The target is the lactose/cellobiose-specific IIB subunit of a sugar phosphotransferase system (PTS) from Anaerococcus. The site spans a helix and neighboring loops, and the design facing it is an 85-residue minibinder. All structures and outcomes here are computed, and none is measured.

Target sequence: MKVIVACANGAGTSLMMMNKIKQAFKELDYKGKLDISHCSLSEGKSTGRNADVIFCAINFTKDFDALKSKGVEIIGMKNILSKDEAIEKIKEHNLLEK

Starting binder: SKMATVKSKSGNEYTLGIMKFEENGKPKYVAVLSRIDKNGNPDYAEVVVPADVSEKVLIELILDEGERKGFKDAKDLDIELKDDN

Each mutant is made from the incumbent, the best design so far, and compared with it. Mutations are always in the binder.

## Mutant 1

Q: Thr5 has no steady target contact, while Tyr44, on strand 4, rests against target Cys7, Asn9 and Ile80. What do Thr5→Asn and Tyr44→Glu do?

A: Predicted binding improves, and both mutations are kept. Glu44 retains only the Ile80 contact. This spot may prefer an acid to a ring, though neither mutation is tested alone.

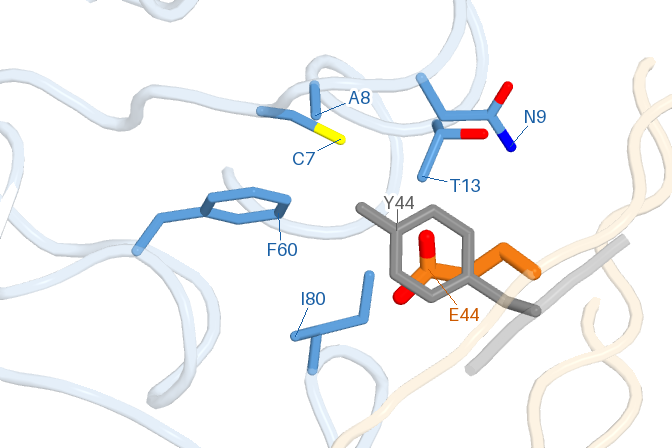
Tyr44→Glu near target Cys7, Asn9 and Ile80, with the old side chain gray, the new one orange and target residues blue. In every panel, a dashed line is a polar contact in that particular model; the text goes by what most predictions agree on, which may be fewer bonds.

## Mutant 2

Q: Met19, on strand 2, lies against Leu15, Met16 and Asn19 of the target helix. How does Met19→Leu fare?

A: Predicted binding is essentially unchanged, so the incumbent stays. Leucine touches the same residues, suggesting that either aliphatic side chain serves.

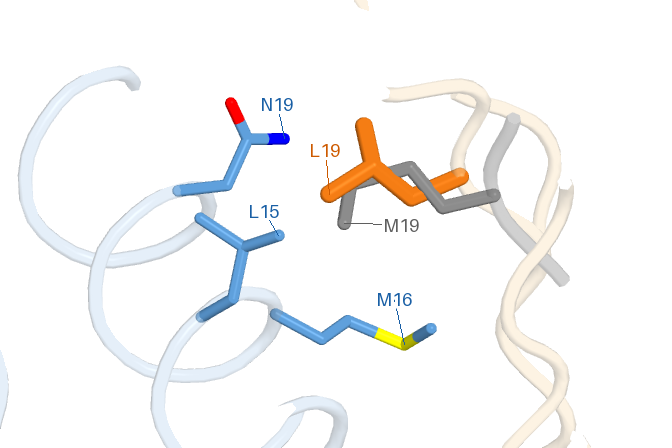
Met19→Leu beside target Leu15, Met16 and Asn19.

## Mutant 3

Q: Binder Asn5 and Lys20 lack steady target contacts, and Glu44 touches target Ile80. What follows from Asn5→Thr, Lys20→Pro and Glu44→Tyr?

A: The mutant ranks worse, although Tyr44 regains target Asn9. Undoing the earlier pair probably costs something, and proline, lacking a backbone hydrogen-bond donor, may disturb strand 2.

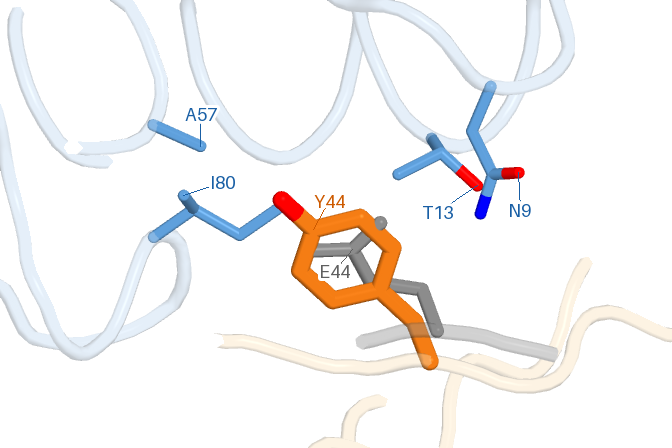
Glu44→Tyr near target Asn9 and Ile80.

## Mutant 4

Q: Asn41, on strand 4, leans on target Asn59. What does Asn41→Glu do?

A: Predicted affinity rises, giving a new incumbent. Glu41 has no steady contact, but hydrogen bonds appear from the binder's Gly40 backbone to target Lys78 and from binder Glu46 to the target's Gly10 backbone. The benefit may therefore be indirect.

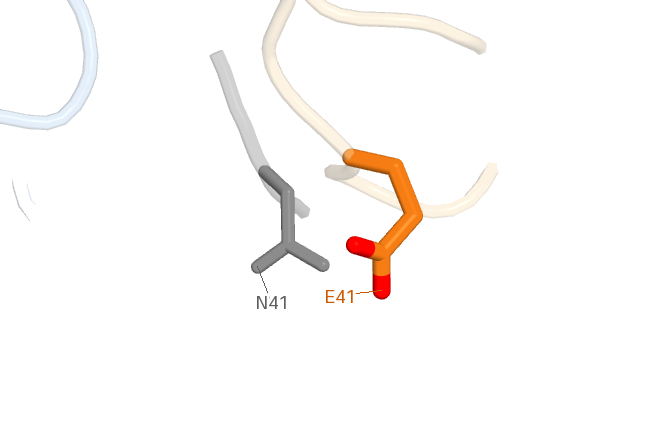
Asn41→Glu, with the old binder laid onto the new pose and no target residue close enough to draw.

## Mutant 5

Q: On strand 2, Glu13 has no steady target contact and Met19 touches target Leu15 and Met16. How do Glu13→Lys and Met19→Leu rank?

A: They rank far worse. Leu19 keeps both contacts and is neutral in mutant 2, so suspicion falls on the charge reversal, which no direct contact explains.

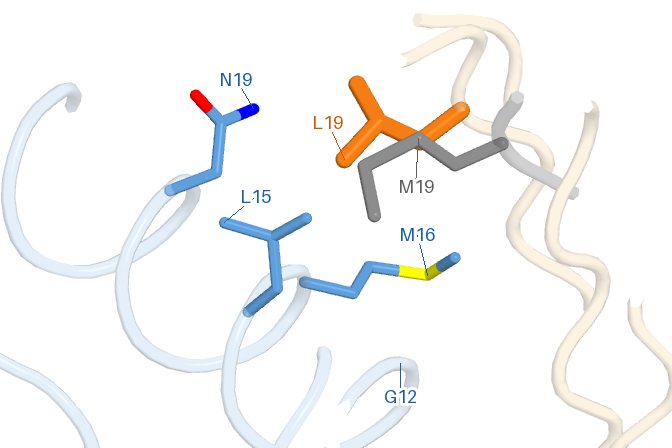
Met19→Leu near target Leu15 and Met16.

## Mutant 6

Q: Val48, on strand 4, makes no lasting target contact. Does Val48→Ile matter?

A: It ranks about the same and is not kept. The longer side chain only grazes target Gly12, probably too lightly to count.

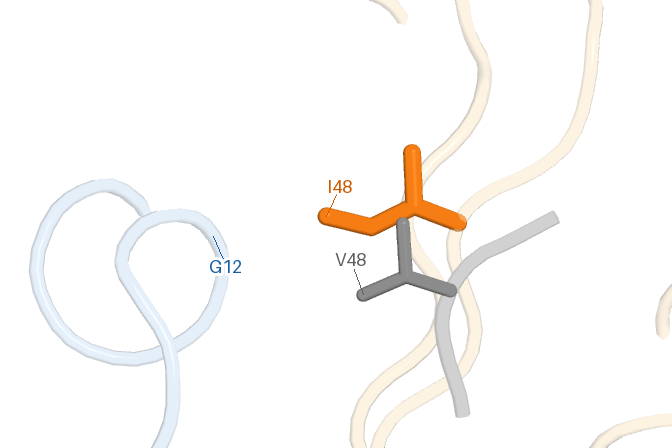
Val48→Ile beside target Gly12.

## Mutant 7

Q: Thr15 hydrogen-bonds to target Asn79 and touches Leu81; Val32, on strand 3, meets target Thr13, Met16 and Leu81; Glu46 hydrogen-bonds to target Gly10 and Thr13. What about Thr15→Leu, Val32→Arg and Glu46→Ser?

A: The mutant is predicted to bind far worse and cannot be placed reliably on the target. Plausibly it sacrifices hydrogen bonds while forcing a bulky charge into a largely nonpolar patch.

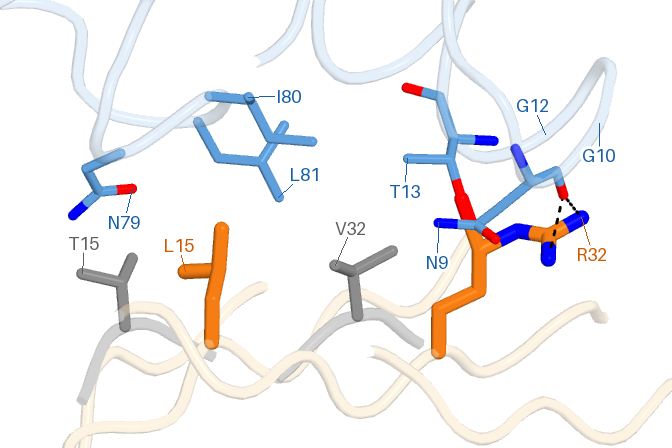
Val32→Arg and Thr15→Leu near target Thr13, Asn79 and Leu81.

## Mutant 8

Q: Met19 covers target Leu15 and Met16, and Pro42, on strand 4, touches target Lys78. What do Met19→Tyr and Pro42→Gln bring?

A: Predicted affinity falls sharply. Tyr19 trades Leu15 for target Asn19, and the Gln42 backbone hydrogen-bonds to target Asn59. The aromatic ring may fit the helix poorly, or proline's rigidity may be missed.

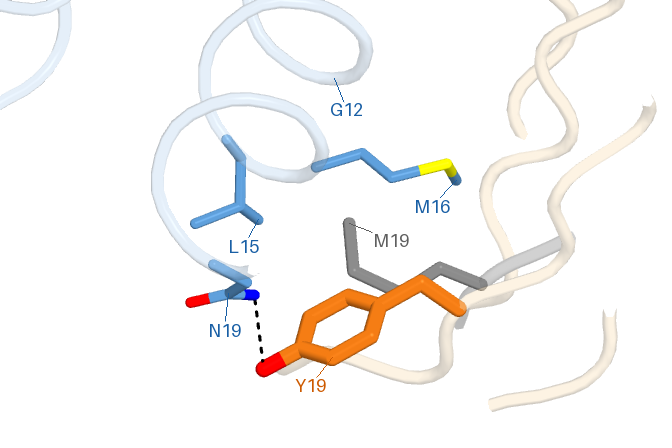
Met19→Tyr near target Leu15, Met16 and Asn19.

## Mutant 9

Q: On strand 1, Met3 contacts target Lys20 and Leu81, while Ala4 has no steady partner. Gly17, on strand 2, brushes target Met16 and Leu81. How do Met3→Ile, Ala4→Leu and Gly17→Glu fare?

A: The calculation strongly disfavors them and finds no dependable pose. Glutamate may crowd the nonpolar residues that glycine leaves room for, though the other mutations could contribute.

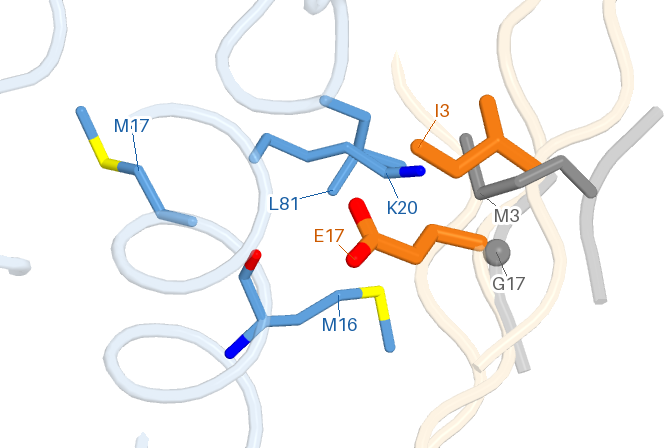
Gly17→Glu and Met3→Ile, laid onto the earlier design's pose, near target Met16, Lys20 and Leu81.

## Mutant 10

Q: The Gly40 backbone, on strand 4, hydrogen-bonds to target Lys78. What does Gly40→Trp do?

A: Predicted binding is reduced, and Trp40 finds no steady contact. The hydrogen bond goes, but mutant 6 loses it harmlessly, so glycine's backbone freedom may matter more.

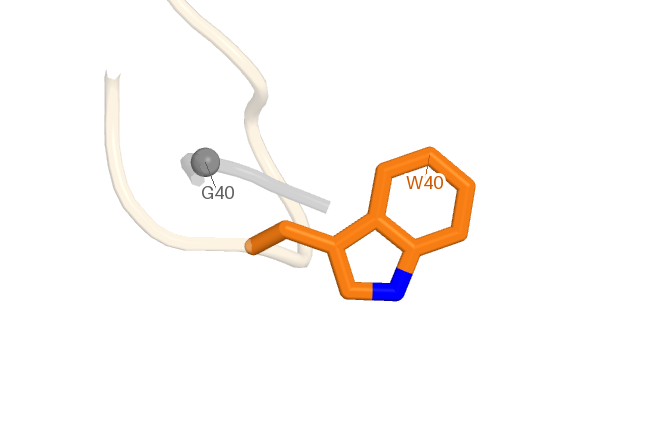
Gly40→Trp, with the old binder laid onto the new pose and no target residue within drawing range.

## Mutant 11

Q: Leu16, on strand 2, skims target Leu81, and Glu46, on strand 4, hydrogen-bonds to target Thr13 and the Gly10 backbone. What follows from Leu16→Phe and Glu46→His?

A: The mutant ranks worse, and its pose shifts. His46 simply rests on target Gly12, Phe16 has no steady contact, and binder Thr15 lets go of target Asn79 and Leu81. Histidine probably cannot replace a carboxylate accepting hydrogen bonds at the start of a helix.

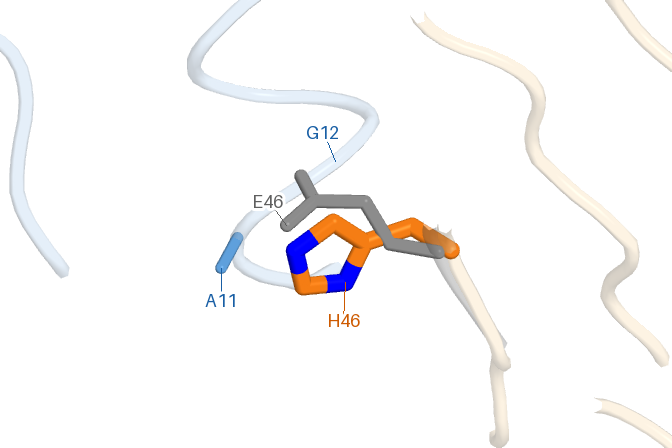
Glu46→His near target Ala11 and Gly12, with the old binder laid onto the new pose.

## Mutant 12

Q: Gly17 lightly touches target Met16 and Leu81, and the Gly40 backbone bonds to target Lys78. How do Gly17→Asp and Gly40→Ala rank?

A: They rank worse. Asp17 presses on Met16 and Leu81 and forms a salt bridge with target Lys20, but binder Met3 loses its contacts and Ala40 makes no steady ones. The new bridge may displace more than it adds.

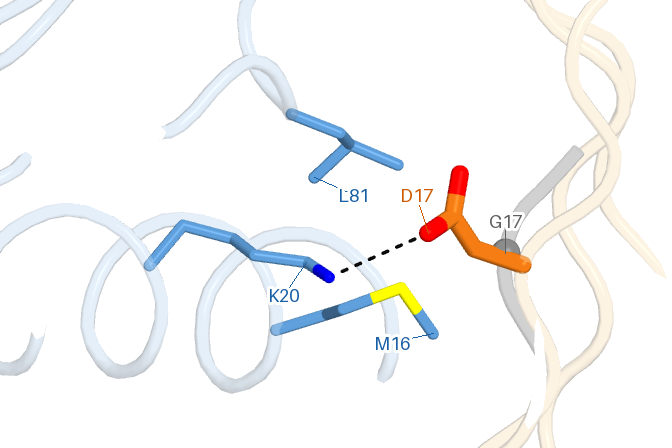
Gly17→Asp among target Met16, Lys20 and Leu81.

## Mutant 13

Q: Met19 meets target Leu15 and Met16, Glu44 meets target Ile80, and Asp64, on the binder's helix, has no steady partner. What about Met19→Leu, Glu44→Tyr and Asp64→Glu?

A: Predicted binding is greatly reduced. Leu19 keeps the same partners, and Tyr44 adds target Ala57. Tyrosine's return is the likeliest cause, echoing mutant 3, but it is not isolated.

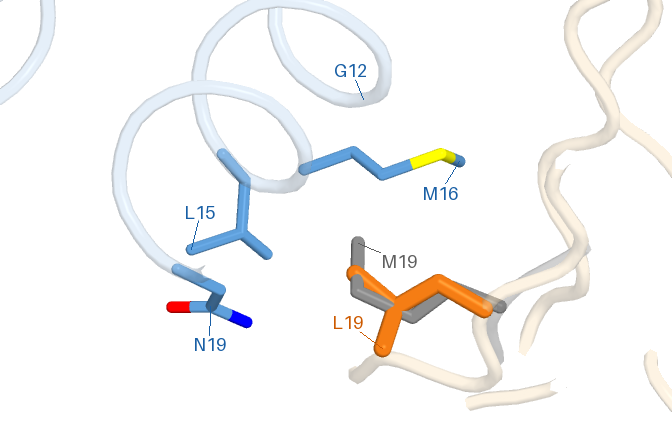
Met19→Leu facing target Leu15 and Met16.

## Mutant 14

Q: Ile18 grazes target Met16, Met19 contacts target Leu15 and Met16, and Tyr29, on strand 3, has no steady target contact. What do Ile18→Val, Met19→Leu and Tyr29→Gln do?

A: This mutant is predicted to bind better and becomes the incumbent. Leu19 also reaches target Asn19, while binder Ser1, Ser34 and Pro42 gain target Lys20, Leu81 and Asn59, respectively. Val18 and Gln29 add no contacts, so the combination may subtly reseat the sheet.

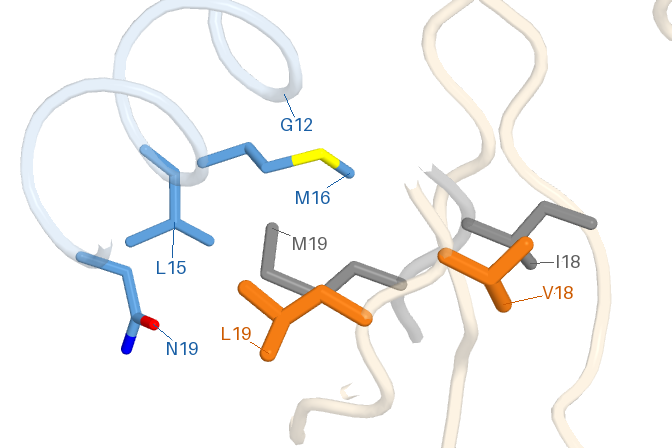
Met19→Leu and Ile18→Val near target Leu15, Met16 and Asn19.

## Mutant 15

Q: Leu19 lies on target Leu15, Met16 and Asn19. Glu44 touches target Ile80 and bonds through its backbone to target Asn9. How do Leu19→Tyr and Glu44→His fare?

A: Predicted affinity falls steeply, even though Tyr19 hydrogen-bonds to Asn19 and His44 to Asn9. The contacts do not explain this, but aromatic rings at either position accompany earlier losses too.

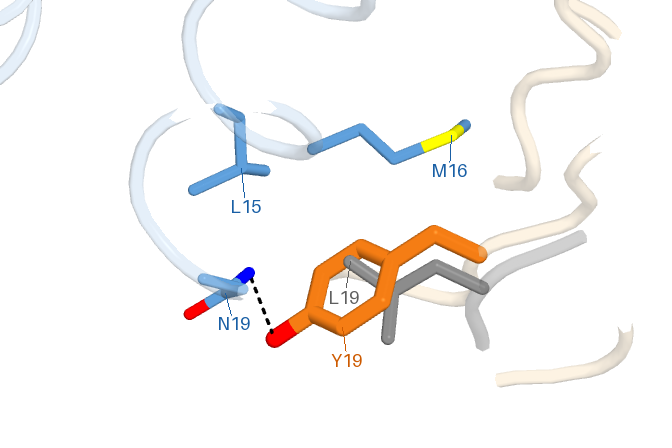
Leu19→Tyr beside target Leu15, Met16 and Asn19.

## Mutant 16

Q: Val6, on strand 1, has no lasting target contact. What does Val6→Thr change?

A: Predicted binding is about level, and the incumbent stands. Threonine is similar in shape and likewise lacks a steady contact, which probably explains the tie.

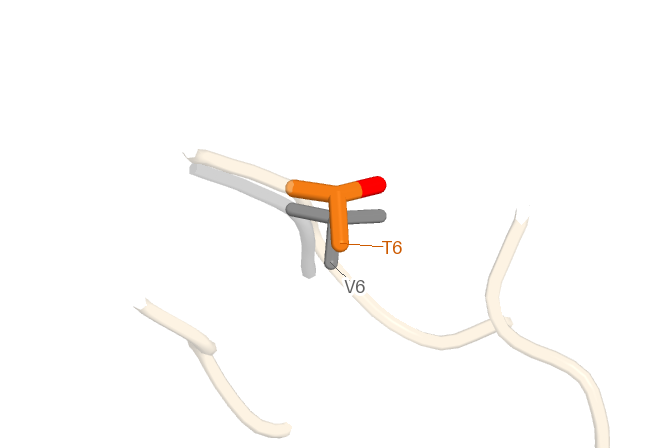
Val6→Thr, with no target residue near enough to draw.

## Mutant 17

Q: Gly17 brushes target Met16 and Leu81, Phe21 touches target Leu15, and Val32 sits against target Thr13, Met16 and Leu81. What follows from Gly17→Gln, Phe21→Tyr and Val32→His?

A: The mutant ranks far worse, with no trustworthy placement. As in mutants 7 and 9, larger polar residues at binder positions 17 or 32 may obstruct the nonpolar patch.

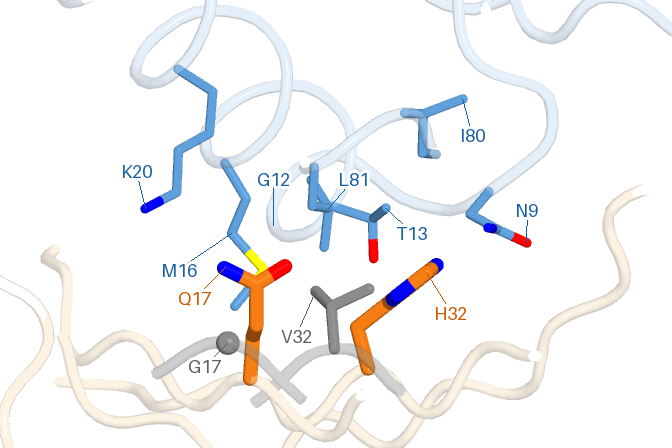
Val32→His and Gly17→Gln near target Thr13, Met16 and Leu81.

## Mutant 18

Q: Met3 rests on target Lys20 and Leu81, and Glu44 contacts target Asn9 and Ile80. What about Met3→Thr and Glu44→Tyr?

A: The pair is strongly disfavored by the calculation. Thr3 hydrogen-bonds to Lys20 but gives up Leu81, and Tyr44 lies against Asn9 and Ile80. Both the lost nonpolar contact and the ring may contribute.

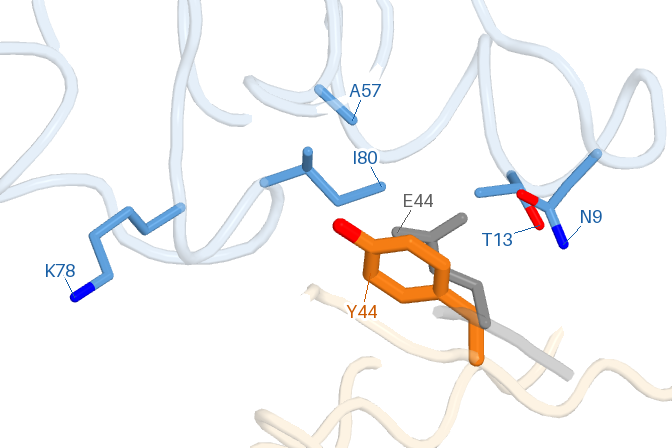
Glu44→Tyr among target Asn9, Thr13 and Ile80.

## Mutant 19

Q: Thr15, on strand 2, hydrogen-bonds to target Asn79 and, like Ser34 on strand 3, touches target Leu81. Val48 has no steady partner. How do Thr15→His, Ser34→Ala and Val48→Ile rank?

A: They rank better and are all kept. His15 leaves Leu81 but both bonds to and lies against Asn79, Ala34 retains Leu81, and Ile48 skims target Gly12. Since Val48→Ile is neutral in mutant 6, the gain probably comes from histidine's broader contact or a less polar neighbor for Leu81.

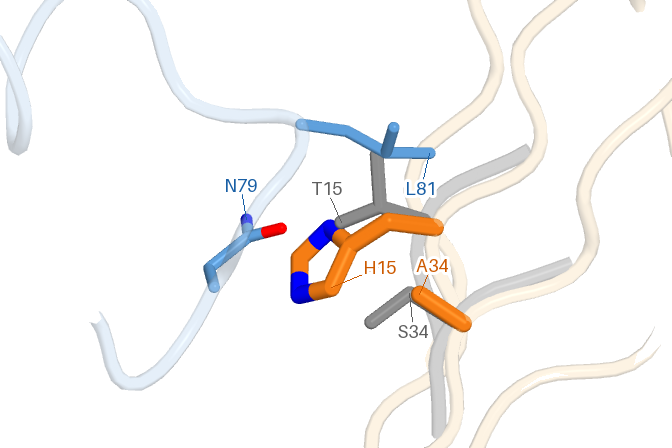
Thr15→His and Ser34→Ala beside target Asn79 and Leu81.

## What the target wants

Mutant 19 is the best design overall and ranks far better than the start. It carries Thr5→Asn, Thr15→His, Ile18→Val, Met19→Leu, Tyr29→Gln, Ser34→Ala, Asn41→Glu, Tyr44→Glu and Val48→Ile, and its interface is predicted with confidence.

Final binder: SKMANVKSKSGNEYHLGVLKFEENGKPKQVAVLARIDKNGEPDEAEVIVPADVSEKVLIELILDEGERKGFKDAKDLDIELKDDN

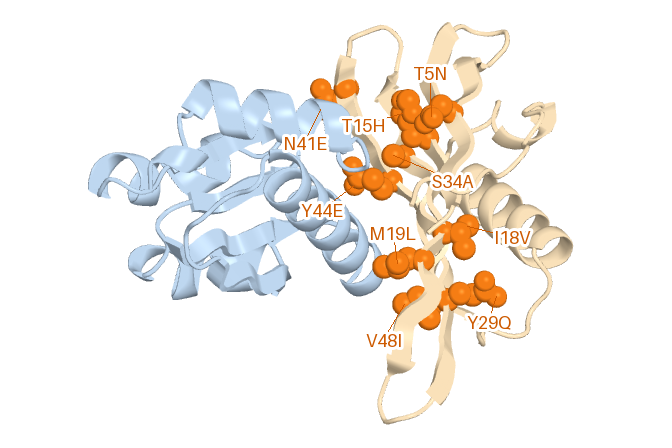
The final complex, with the target pale blue, the binder pale orange and side chains that differ from the start as orange spheres.

The predictions favor a nonpolar sheet face over target Leu15, Met16 and Leu81, supplied by binder Met3, Leu19 (or methionine), Phe21, Val32 and Ala34, with Gly17 leaving room. Binder Val30 covers target Gly12, while Ile36 and Pro42 meet the target loops bearing Lys78 and Asn59.

Around that face, the favored design uses polar residues. Glu46 hydrogen-bonds to target Gly12 and Thr13 at the start of the helix, His15 to target Asn79 and Lys69 to target Asn9, while Asp84 forms a salt bridge with target Lys20. Glutamate is also preferred at binder positions 41 and 44.

The predictions argue against aromatic rings at binder positions 19 and 44, larger polar side chains at 17 and 32, and replacing Met3, Gly40 or Glu46. Most of these lessons come from combined mutations and remain inferences. An added hydrogen bond or salt bridge does not by itself ensure better predicted binding.